Designing a minibinder against PurS

The target is PurS, a subunit of bacterial phosphoribosylformylglycinamidine synthase, an enzyme of purine biosynthesis.

Target sequence: MRKFKITIDIMPIDSVLDPQGEAIELILKNNPNYQANNFRVGKKIEFTLESNNNSTAKNTVKDLCEKFLVNEIIEKYKIKIENAKN

Starting design, a helical minibinder of 93 residues: MSEEKKELKKIFDEEVDKFDIDPEIKEEFKKAFEKILSFEDMPVGSFFIDAMSFIELAMSLDKEERKILLKQYIKEKVELEDKVYELKKKLNQ

Here is the predicted structure of the unmutated complex.
């Protein structure tokens, strides 16, 4: 078993309403220092996975995303896999 | 409900209880997660993470604004998850 460092970047799909982005606009609406809009808020999830090889690790991570971490109807994601130290 | 889902429910409720928000709002979040857990083959971790992050974001608002925002969020989120589940069922026919 080898250790892999996994990074998953998750964002709302471009056409889907993002309540966190809207909440940031609400928080800032009474602050004249910031004239910003269209915020999009995502998630970055990092963890260590033990697996026999890179290919098996990728399949395990894809399964974890599809069954637990990511709602693919409203979210998009990217997986990065690296060999972990030790 | 499976043992795994029962444990997830317990963890979710414990995390919600850590926030200093109205008990009514805590209950709405707890009921929402219970409902989403009842959906077959849904990626419930996505909802769990979003809910915690959103409550944390709302804590930067005053008490009145926080209550309004959280009530609106949970209502809209549950409606969206219902629609996602219905679409997922259609795609699996």
């Amino acid at each position: 078993m080898r250790k892999f460092k996994i990074t998953i970047d998750i964002m709302p799909i471009d056409s889907v309403l993002d309540p966190q982005g809207e909440a940031i606009e609400l928080i800032l609406k009474n602050n004249p220092n910031y004239q910003a809009n269209n915020f999009r808020v995502g998630k970055k999830i990092e963890f260590t996975l033990e697996s026999n090889n890179n290919s098996t690790a990728k399949n395990t991570v894809k399964d974890l995303c599809e069954k637990f971490l990511v709602n693919e109807i409203i979210e998009k994601y990217k997986i990065k896999i690296e060999n972990a130290k030790n | 409900m499976s043992e795994e889902k029962k444990e997830l429910k317990k963890i979710f409720d414990e995390e919600v209880d850590k926030f200093d928000i109205d008990p009514e709002i805590k209950e709405e979040f707890k009921k929402a997660f219970e409902k989403i857990l009842s959906f077959e083959d849904m990626p419930v971790g996505s909802f769990f993470i979003d809910a915690m992050s959103f409550i944390e974001l709302a804590m930067s608002l005053d008490k009145e604004e926080r209550k309004i925002l959280l009530k609106q969020y949970i209502k809209e989120k549950v409606e969206l998850e219902d629609k996602v589940y219905e679409l997922k069922k259609k795609l699996n026919q």

The site on the target includes a helical stretch bearing P19, Q20, A23, I24 and I27, and another helix bearing F68, followed by a loop with V70, N71, I73 and I74. Strands contribute the charged K43 and E75. The starting binder meets this surface mainly with helices 3 and 4 and their neighbouring loops. All structures and binding effects described here are computer predictions, not measurements. Each round makes substitutions in the binder, beginning from the best design so far, and compares the result with that design.

Round 1. L8I leaves predicted binding essentially unchanged. The leucine, in binder helix 1, rests against the target's F68, whereas isoleucine only grazes the ring. The two side chains are equally large and hydrophobic but branch at different points. Loosening this contact has no clear cost, which suggests that it is a minor one. L8 stays.

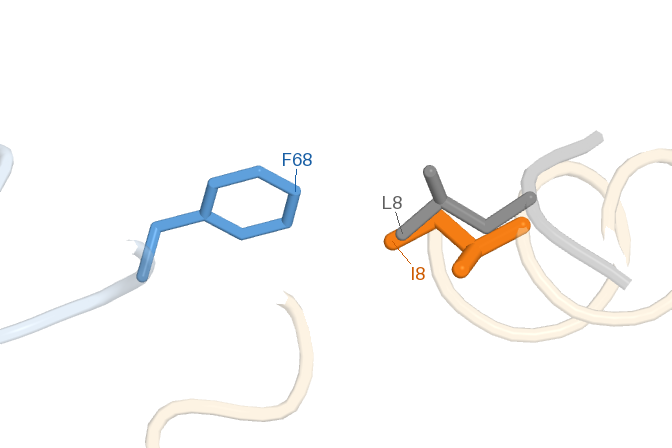
L8I beside the target's F68, with the old side chain in gray, the new one in orange and target residues in blue. Each close-up shows one of several predicted models, with close polar atoms joined by dashes; the description keeps to bonds found in a majority of the models.

Round 2. With E81W, the modelled interface improves. The glutamate in binder helix 4 hardly reaches the target's N71, while tryptophan lies against it. A broad, flat indole can cover a polar amide as well as a hydrocarbon surface, and this added coverage of the target loop may be the source of the gain. W81 is carried forward.

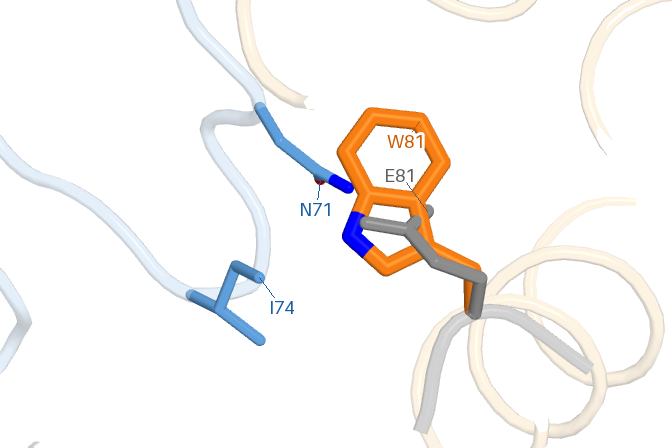
E81W with the target's N71 and I74.

Round 3. L80A ranks worse. The leucine, next to the new tryptophan in helix 4, makes a hydrophobic contact with the target's I74. The alanine variant cannot be placed reliably on the target, so its contacts are unknown. A reasonable inference is that a methyl group is too short to reach across the interface here. The substitution is dropped.

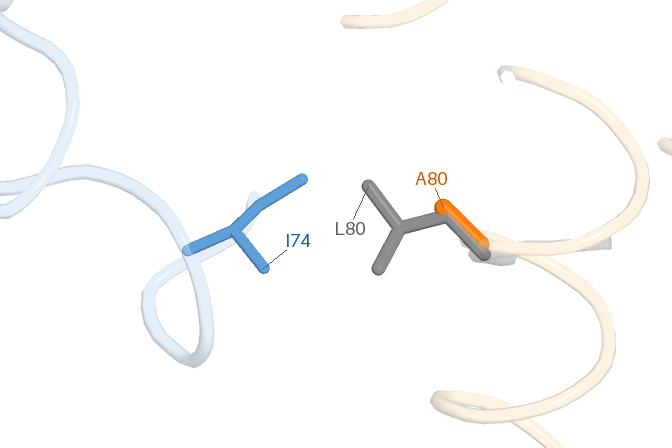
L80A with the target's I74.

Round 4. W81T is predicted to destabilize the complex greatly. The indole's contact with the target's N71 is given up, and no trustworthy binding mode emerges for the variant. Threonine is much smaller, and its β-branching suits a helix poorly, so both lost coverage and a less stable helix 4 could contribute. The binder keeps W81.

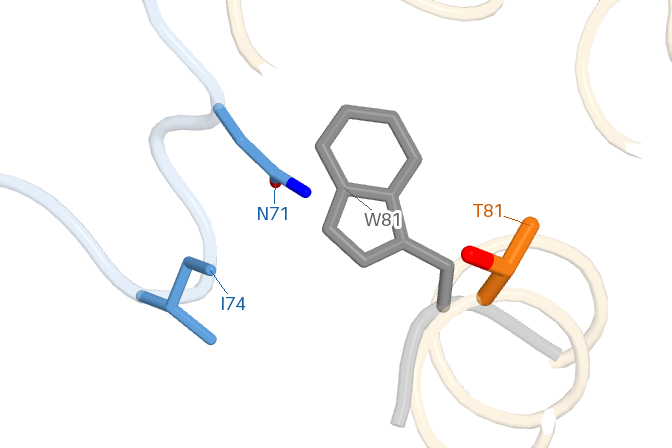
W81T with the target's N71 and I74.

Round 5. The combination V44P/L80Q/V84S improves predicted binding. At the start of binder helix 3, where proline is usually well accommodated, P44 keeps the valine's contact with the target's F68. In helix 4, S84 still touches the target's I73, as the valine did. Position 80 changes role, from a leucine against the target's I74 to a glutamine that hydrogen-bonds to the backbone of the target's L17. Unlike alanine, glutamine has the length to reach the target, and its amide can pair with an exposed peptide group.

Elsewhere, the binder's L69 takes over from its L57 against the target's A23. The binder's S46 loses a hydrogen bond to the target's K43, and the binder's E76 comes near the target's similarly charged E22. The new backbone hydrogen bond is a plausible benefit, but no substitution can be credited separately. All three are carried forward.

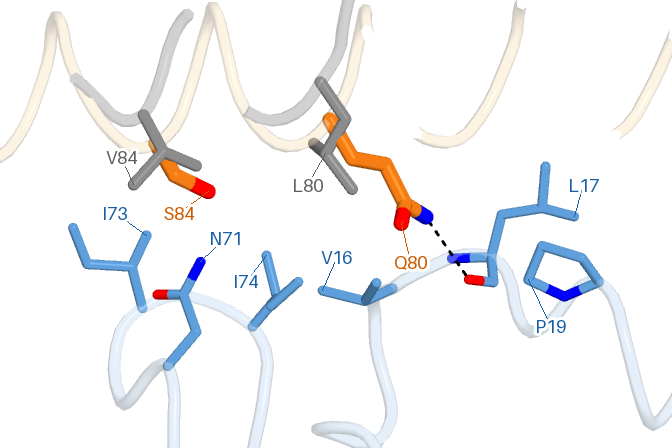
V84S and L80Q with the target's V16, L17, P19, N71, I73 and I74.

Round 6. L87F ranks about level with the best design so far. By this stage the leucine, farther along helix 4, only brushes the target's I73, and phenylalanine makes a fuller contact. A ring against an isoleucine is chemically sensible, yet an extra hydrophobic contact does not automatically yield a predicted gain. L87 is retained.

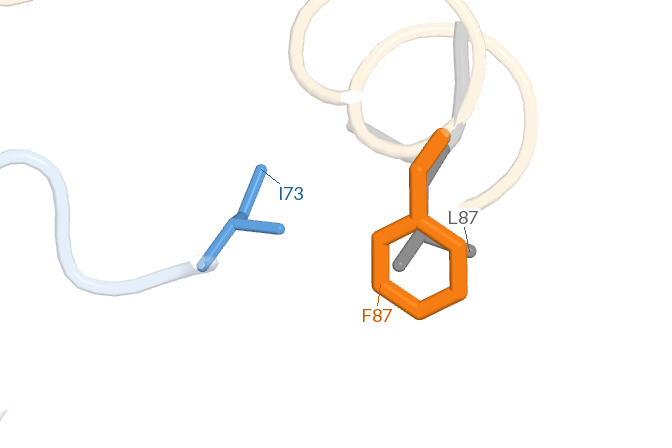
L87F with the target's I73.

Round 7. After S60F, the modelled interface deteriorates. The serine in helix 3 has little contact with the target's I27. Phenylalanine settles against that residue, and the binder's S53 gains a hydrogen bond to the target's Q20. However, the binder's L69 leaves the target's A23, and its Q80 loses the hydrogen bond to the target's L17 backbone. The ring may shift the binder enough that these losses outweigh the local gain. S60 stays.

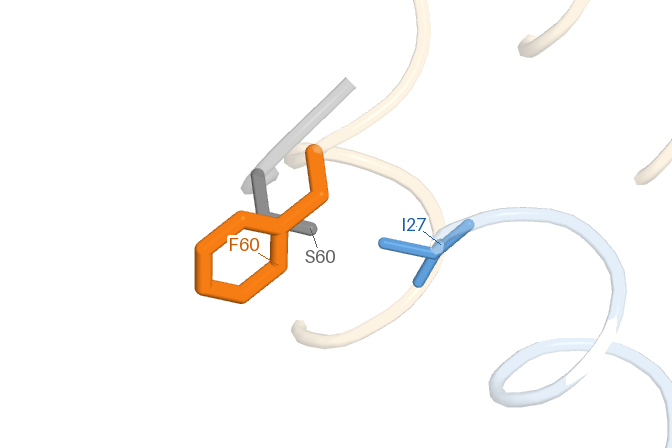
S60F with the target's I27.

Round 8. P43M/I49R/S53N ranks far worse. Before the change, the binder's loop residue P43 nestles against the target's F68, V70 and N71. In helix 3, I49 lies along the target's K43, and S53 just reaches the target's Q20. The variant has no dependable placement. Methionine removes proline's restraint on the loop, and arginine would bring a positive charge near a lysine, but neither these effects nor that of the asparagine can be separated. None of the three is kept.

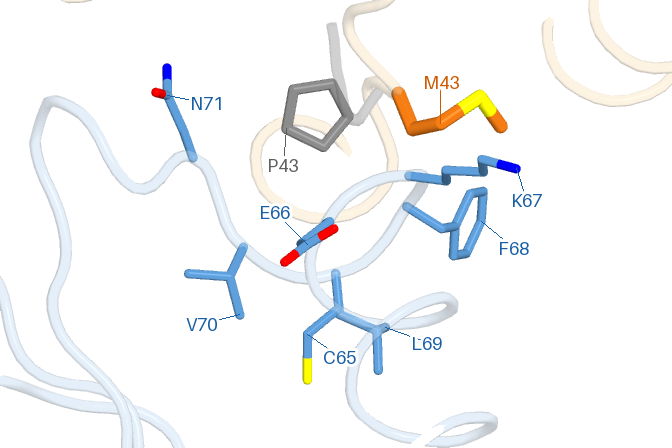
P43M, with the variant laid onto the earlier design's pose, beside target residues C65 through N71.

Round 9. W81F sharply reduces predicted binding. Phenylalanine still lies against the target's N71. The binder's S84 even gains a hydrogen bond to that residue, and its E76 is no longer close to the target's E22. These contacts do not explain the loss. The indole's greater area or its NH group may matter, since aromatic character alone is not enough. W81 remains.

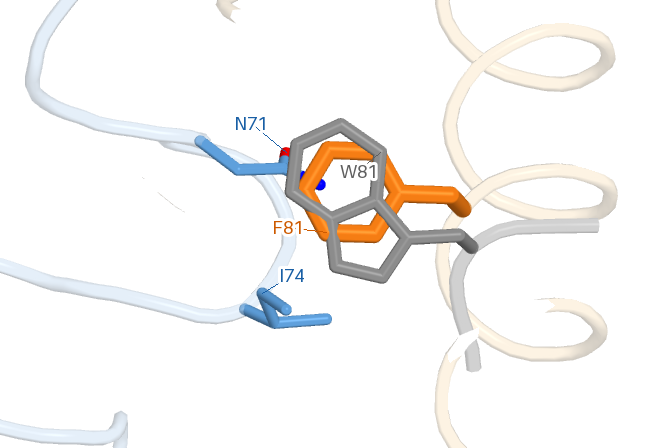
W81F with the target's N71 and I74.

Round 10. F54L/S60A/L69Y is predicted to destabilize the complex. In binder helix 3, F54 spans the target's P19, Q20 and A23, whereas leucine no longer reaches A23. Alanine at binder position 60 sits more closely against the target's I27 than serine does. In helix 4, Y69 keeps the leucine's contact with the target's A23, extends to P19 and L26, and hydrogen-bonds to the P19 backbone.

The binder also gains a contact from L61 to the target's L26, a salt bridge from E65 to the target's K29, and a backbone hydrogen bond between S46 and the target's K43. Losing the F54 ring could be costly, but these mostly added contacts offer no clear explanation, and no single substitution can be blamed. The set is discarded.

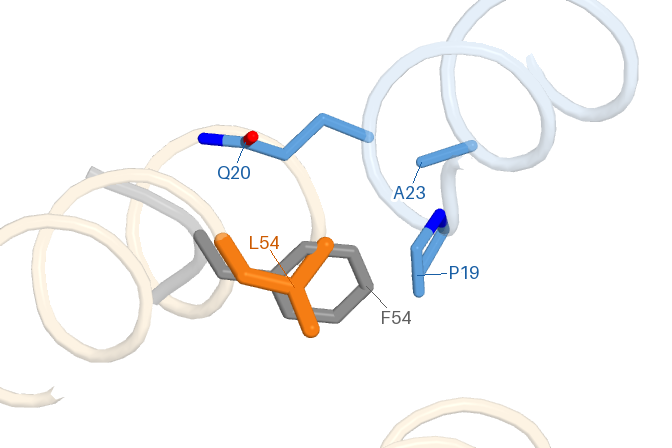
F54L with the target's P19, Q20 and A23.

Round 11. Predicted binding is reduced by D50E. The aspartate in helix 3 forms a salt bridge with the target's K43, despite lying near the target's acidic E75. Glutamate has the same charge and one more methylene, yet it loses the bridge and merely skims the target's P19, Q20 and K43. A new backbone hydrogen bond between the binder's S46 and the target's K43 does not compensate. The shorter side chain seems to position its carboxylate better, and D50 stays.

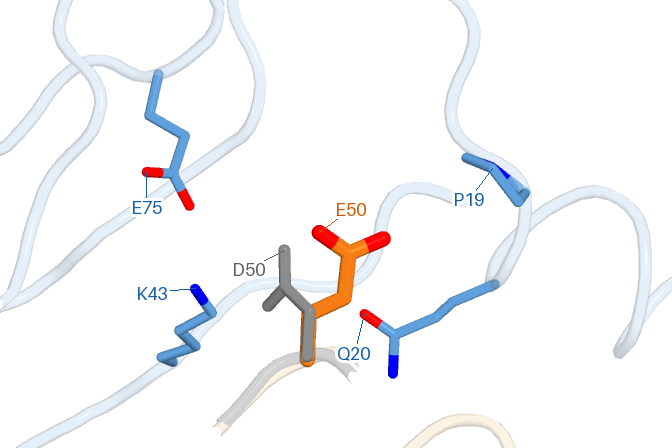
D50E with the target's P19, Q20, K43 and E75.

Round 12. With G45N/Y73F/K77A, the modelled interface deteriorates severely. The binder's G45, in helix 3, makes a main-chain hydrogen bond to the backbone of the target's F68. In helix 4, Y73 rests on the target's P19, and K77 has no consistent partner on the target. The variant's position is too uncertain to read new contacts. Asparagine may crowd the close backbone pairing, though the loss of the tyrosine hydroxyl or the lysine could also matter. All three are dropped.

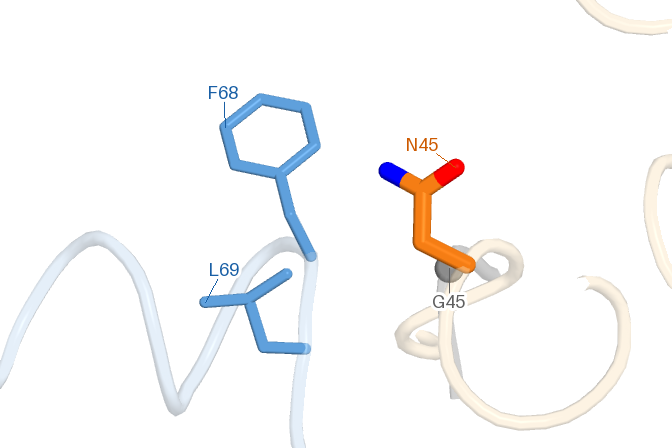
G45N with the target's F68 and L69.

Round 13. P43V/D50Y/L69I is predicted to destabilize the complex greatly. It replaces the binder's proline against the target's F68, V70 and N71, the aspartate paired with the target's K43, and the leucine on the target's A23. No reliable arrangement of the two proteins results. Tyrosine cannot form the salt bridge, a loss consistent with round 11, but valine and isoleucine also alter local shape, so the cause remains unresolved. The best design so far stands.

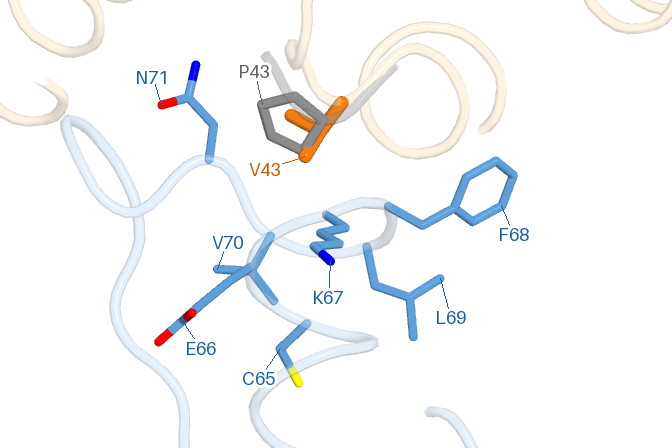
P43V with target residues C65 through N71.

Round 14. I49Q ranks far worse. The isoleucine in helix 3 lies against the target's K43, while glutamine makes only glancing contact with the target's K43 and I45. Although lysine ends in a charge, its stem is hydrocarbon and can support nonpolar packing. That appears to be what isoleucine exploits and a flexible, polar side chain does not. I49 is retained.

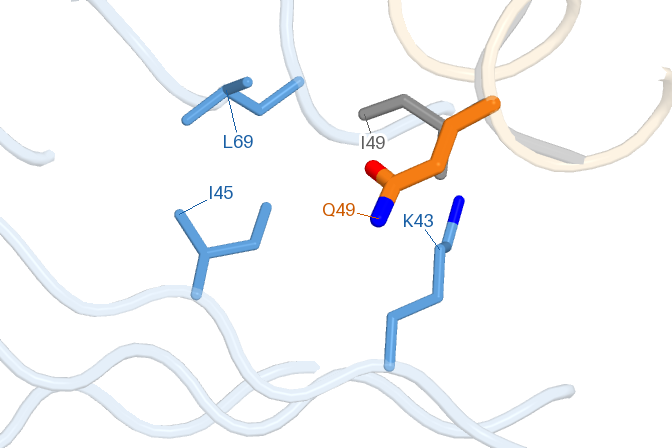
I49Q with the target's K43, I45 and L69.

Round 15. L70N is predicted to stabilize the complex. Neither leucine nor asparagine at this helix 4 position maintains contact with the target. The differences appear elsewhere: the binder's S53 gains a hydrogen bond to the target's Q20, the binder's L69 reaches the target's I27, and the binder's F54 moves off the target's P19. The effect is presumably indirect, perhaps a small adjustment in how the binder's helices sit together. N70 is carried forward.

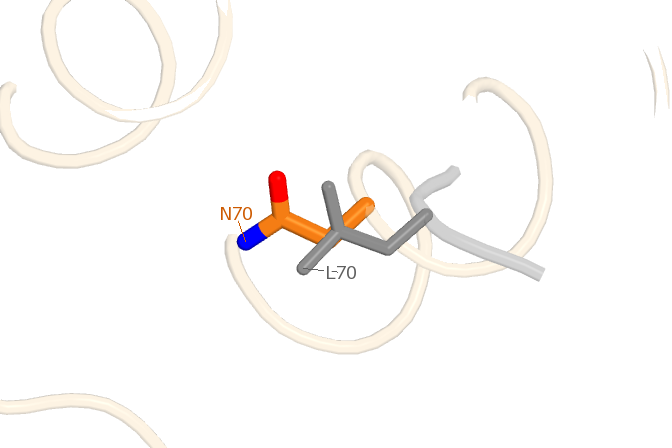
L70N, with no target residue close enough to be drawn.

Round 16. Under W81N, predicted binding is greatly reduced. Asparagine scarcely meets the target's N71, which the tryptophan covers. The binder's L69 also leaves the target's I27. The binder's L57, E76 and L87 gain contacts with the target's Q20, L17 and I73, respectively, and E76 moves away from the target's E22, but this does not make up the difference. Glutamate, threonine, phenylalanine and asparagine have all fared worse than tryptophan here, pointing to a preference for the indole itself. W81 stays.

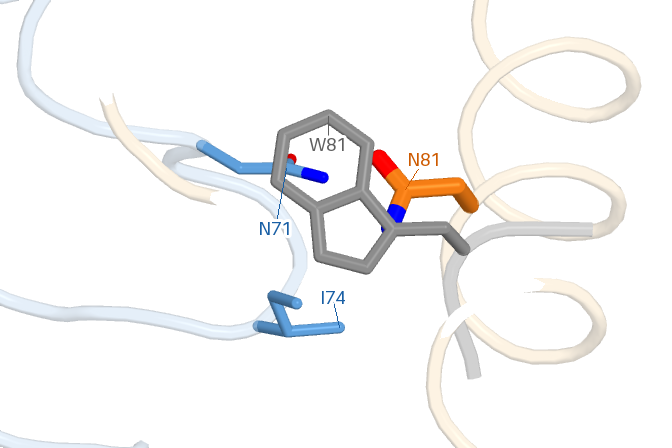
W81N with the target's N71 and I74.

Round 17. G45A makes the modelled interface deteriorate sharply. Alanine preserves the glycine's backbone hydrogen bond with the target's F68, and its methyl touches the target's F68 and L69. The binder's L87 gains contact with the target's I73, but its L8 loses the target's F68 and its L69 loses the target's I27. Where two backbones approach so closely, even a methyl may act as a wedge, a reading that also fits the G45N-containing variant. G45 is kept.

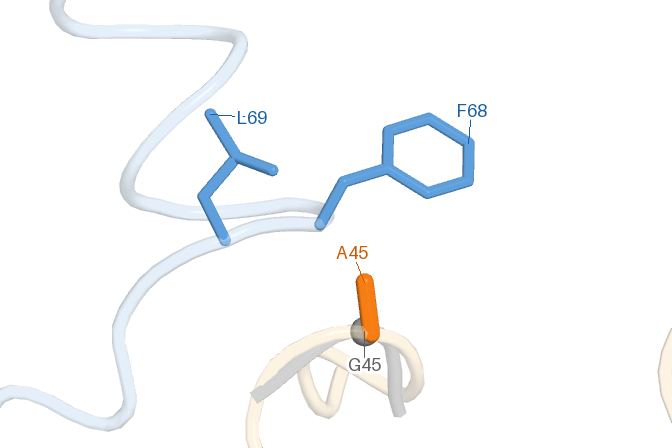
G45A with the target's F68 and L69.

The best design overall comes from round 15 and carries V44P/L70N/L80Q/E81W/V84S. It ranks far better than the starting design, and its interface is predicted with confidence.

Final design: MSEEKKELKKIFDEEVDKFDIDPEIKEEFKKAFEKILSFEDMPPGSFFIDAMSFIELAMSLDKEERKILNKQYIKEKVEQWDKSYELKKKLNQ

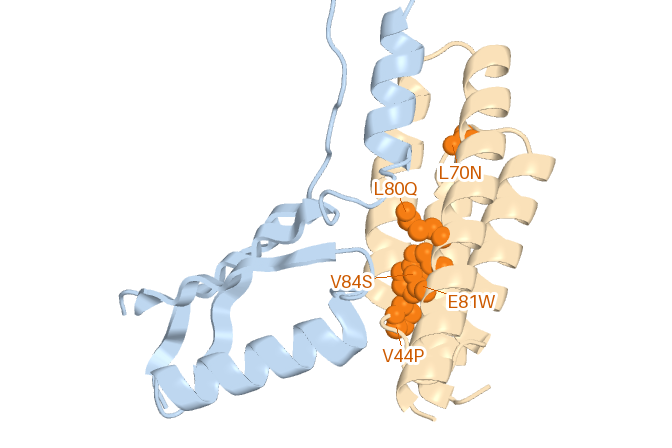
The whole final complex, with the target in pale blue, the binder in pale orange and the side chains that differ from the start as orange spheres.

For this target, the predictions favor a close fit at the start of binder helix 3, where G45 and S46 hydrogen-bond to the backbone of the target's F68 and P43 and P44 lie against that residue. Glycine is preferred at position 45. Proline is the prudent choice at 43, although its replacements appear only in combinations. Beside the target's K43, the predictions favor nonpolar isoleucine at binder position 49 and a short acidic aspartate at 50.

The binder's F54, L57, L61, L69 and Y73 provide hydrophobic cover for the target's helix from P19 to I27, though none is tested alone. Along helix 4, the clearest preference is tryptophan at 81 against the target's N71. Position 80 appears to need reach, supplied in the final design by a glutamine that touches the target's I74 and bonds to its L17 backbone. Asparagine is favored over leucine at 70, away from direct contact.

The predictions argue against adding a side chain at binder position 45, making 49 polar, lengthening 50, placing a bulky ring at 60, shortening 80 to alanine or replacing the indole at 81. Added contacts are worth pursuing only when the rest of the modelled interface holds its fit.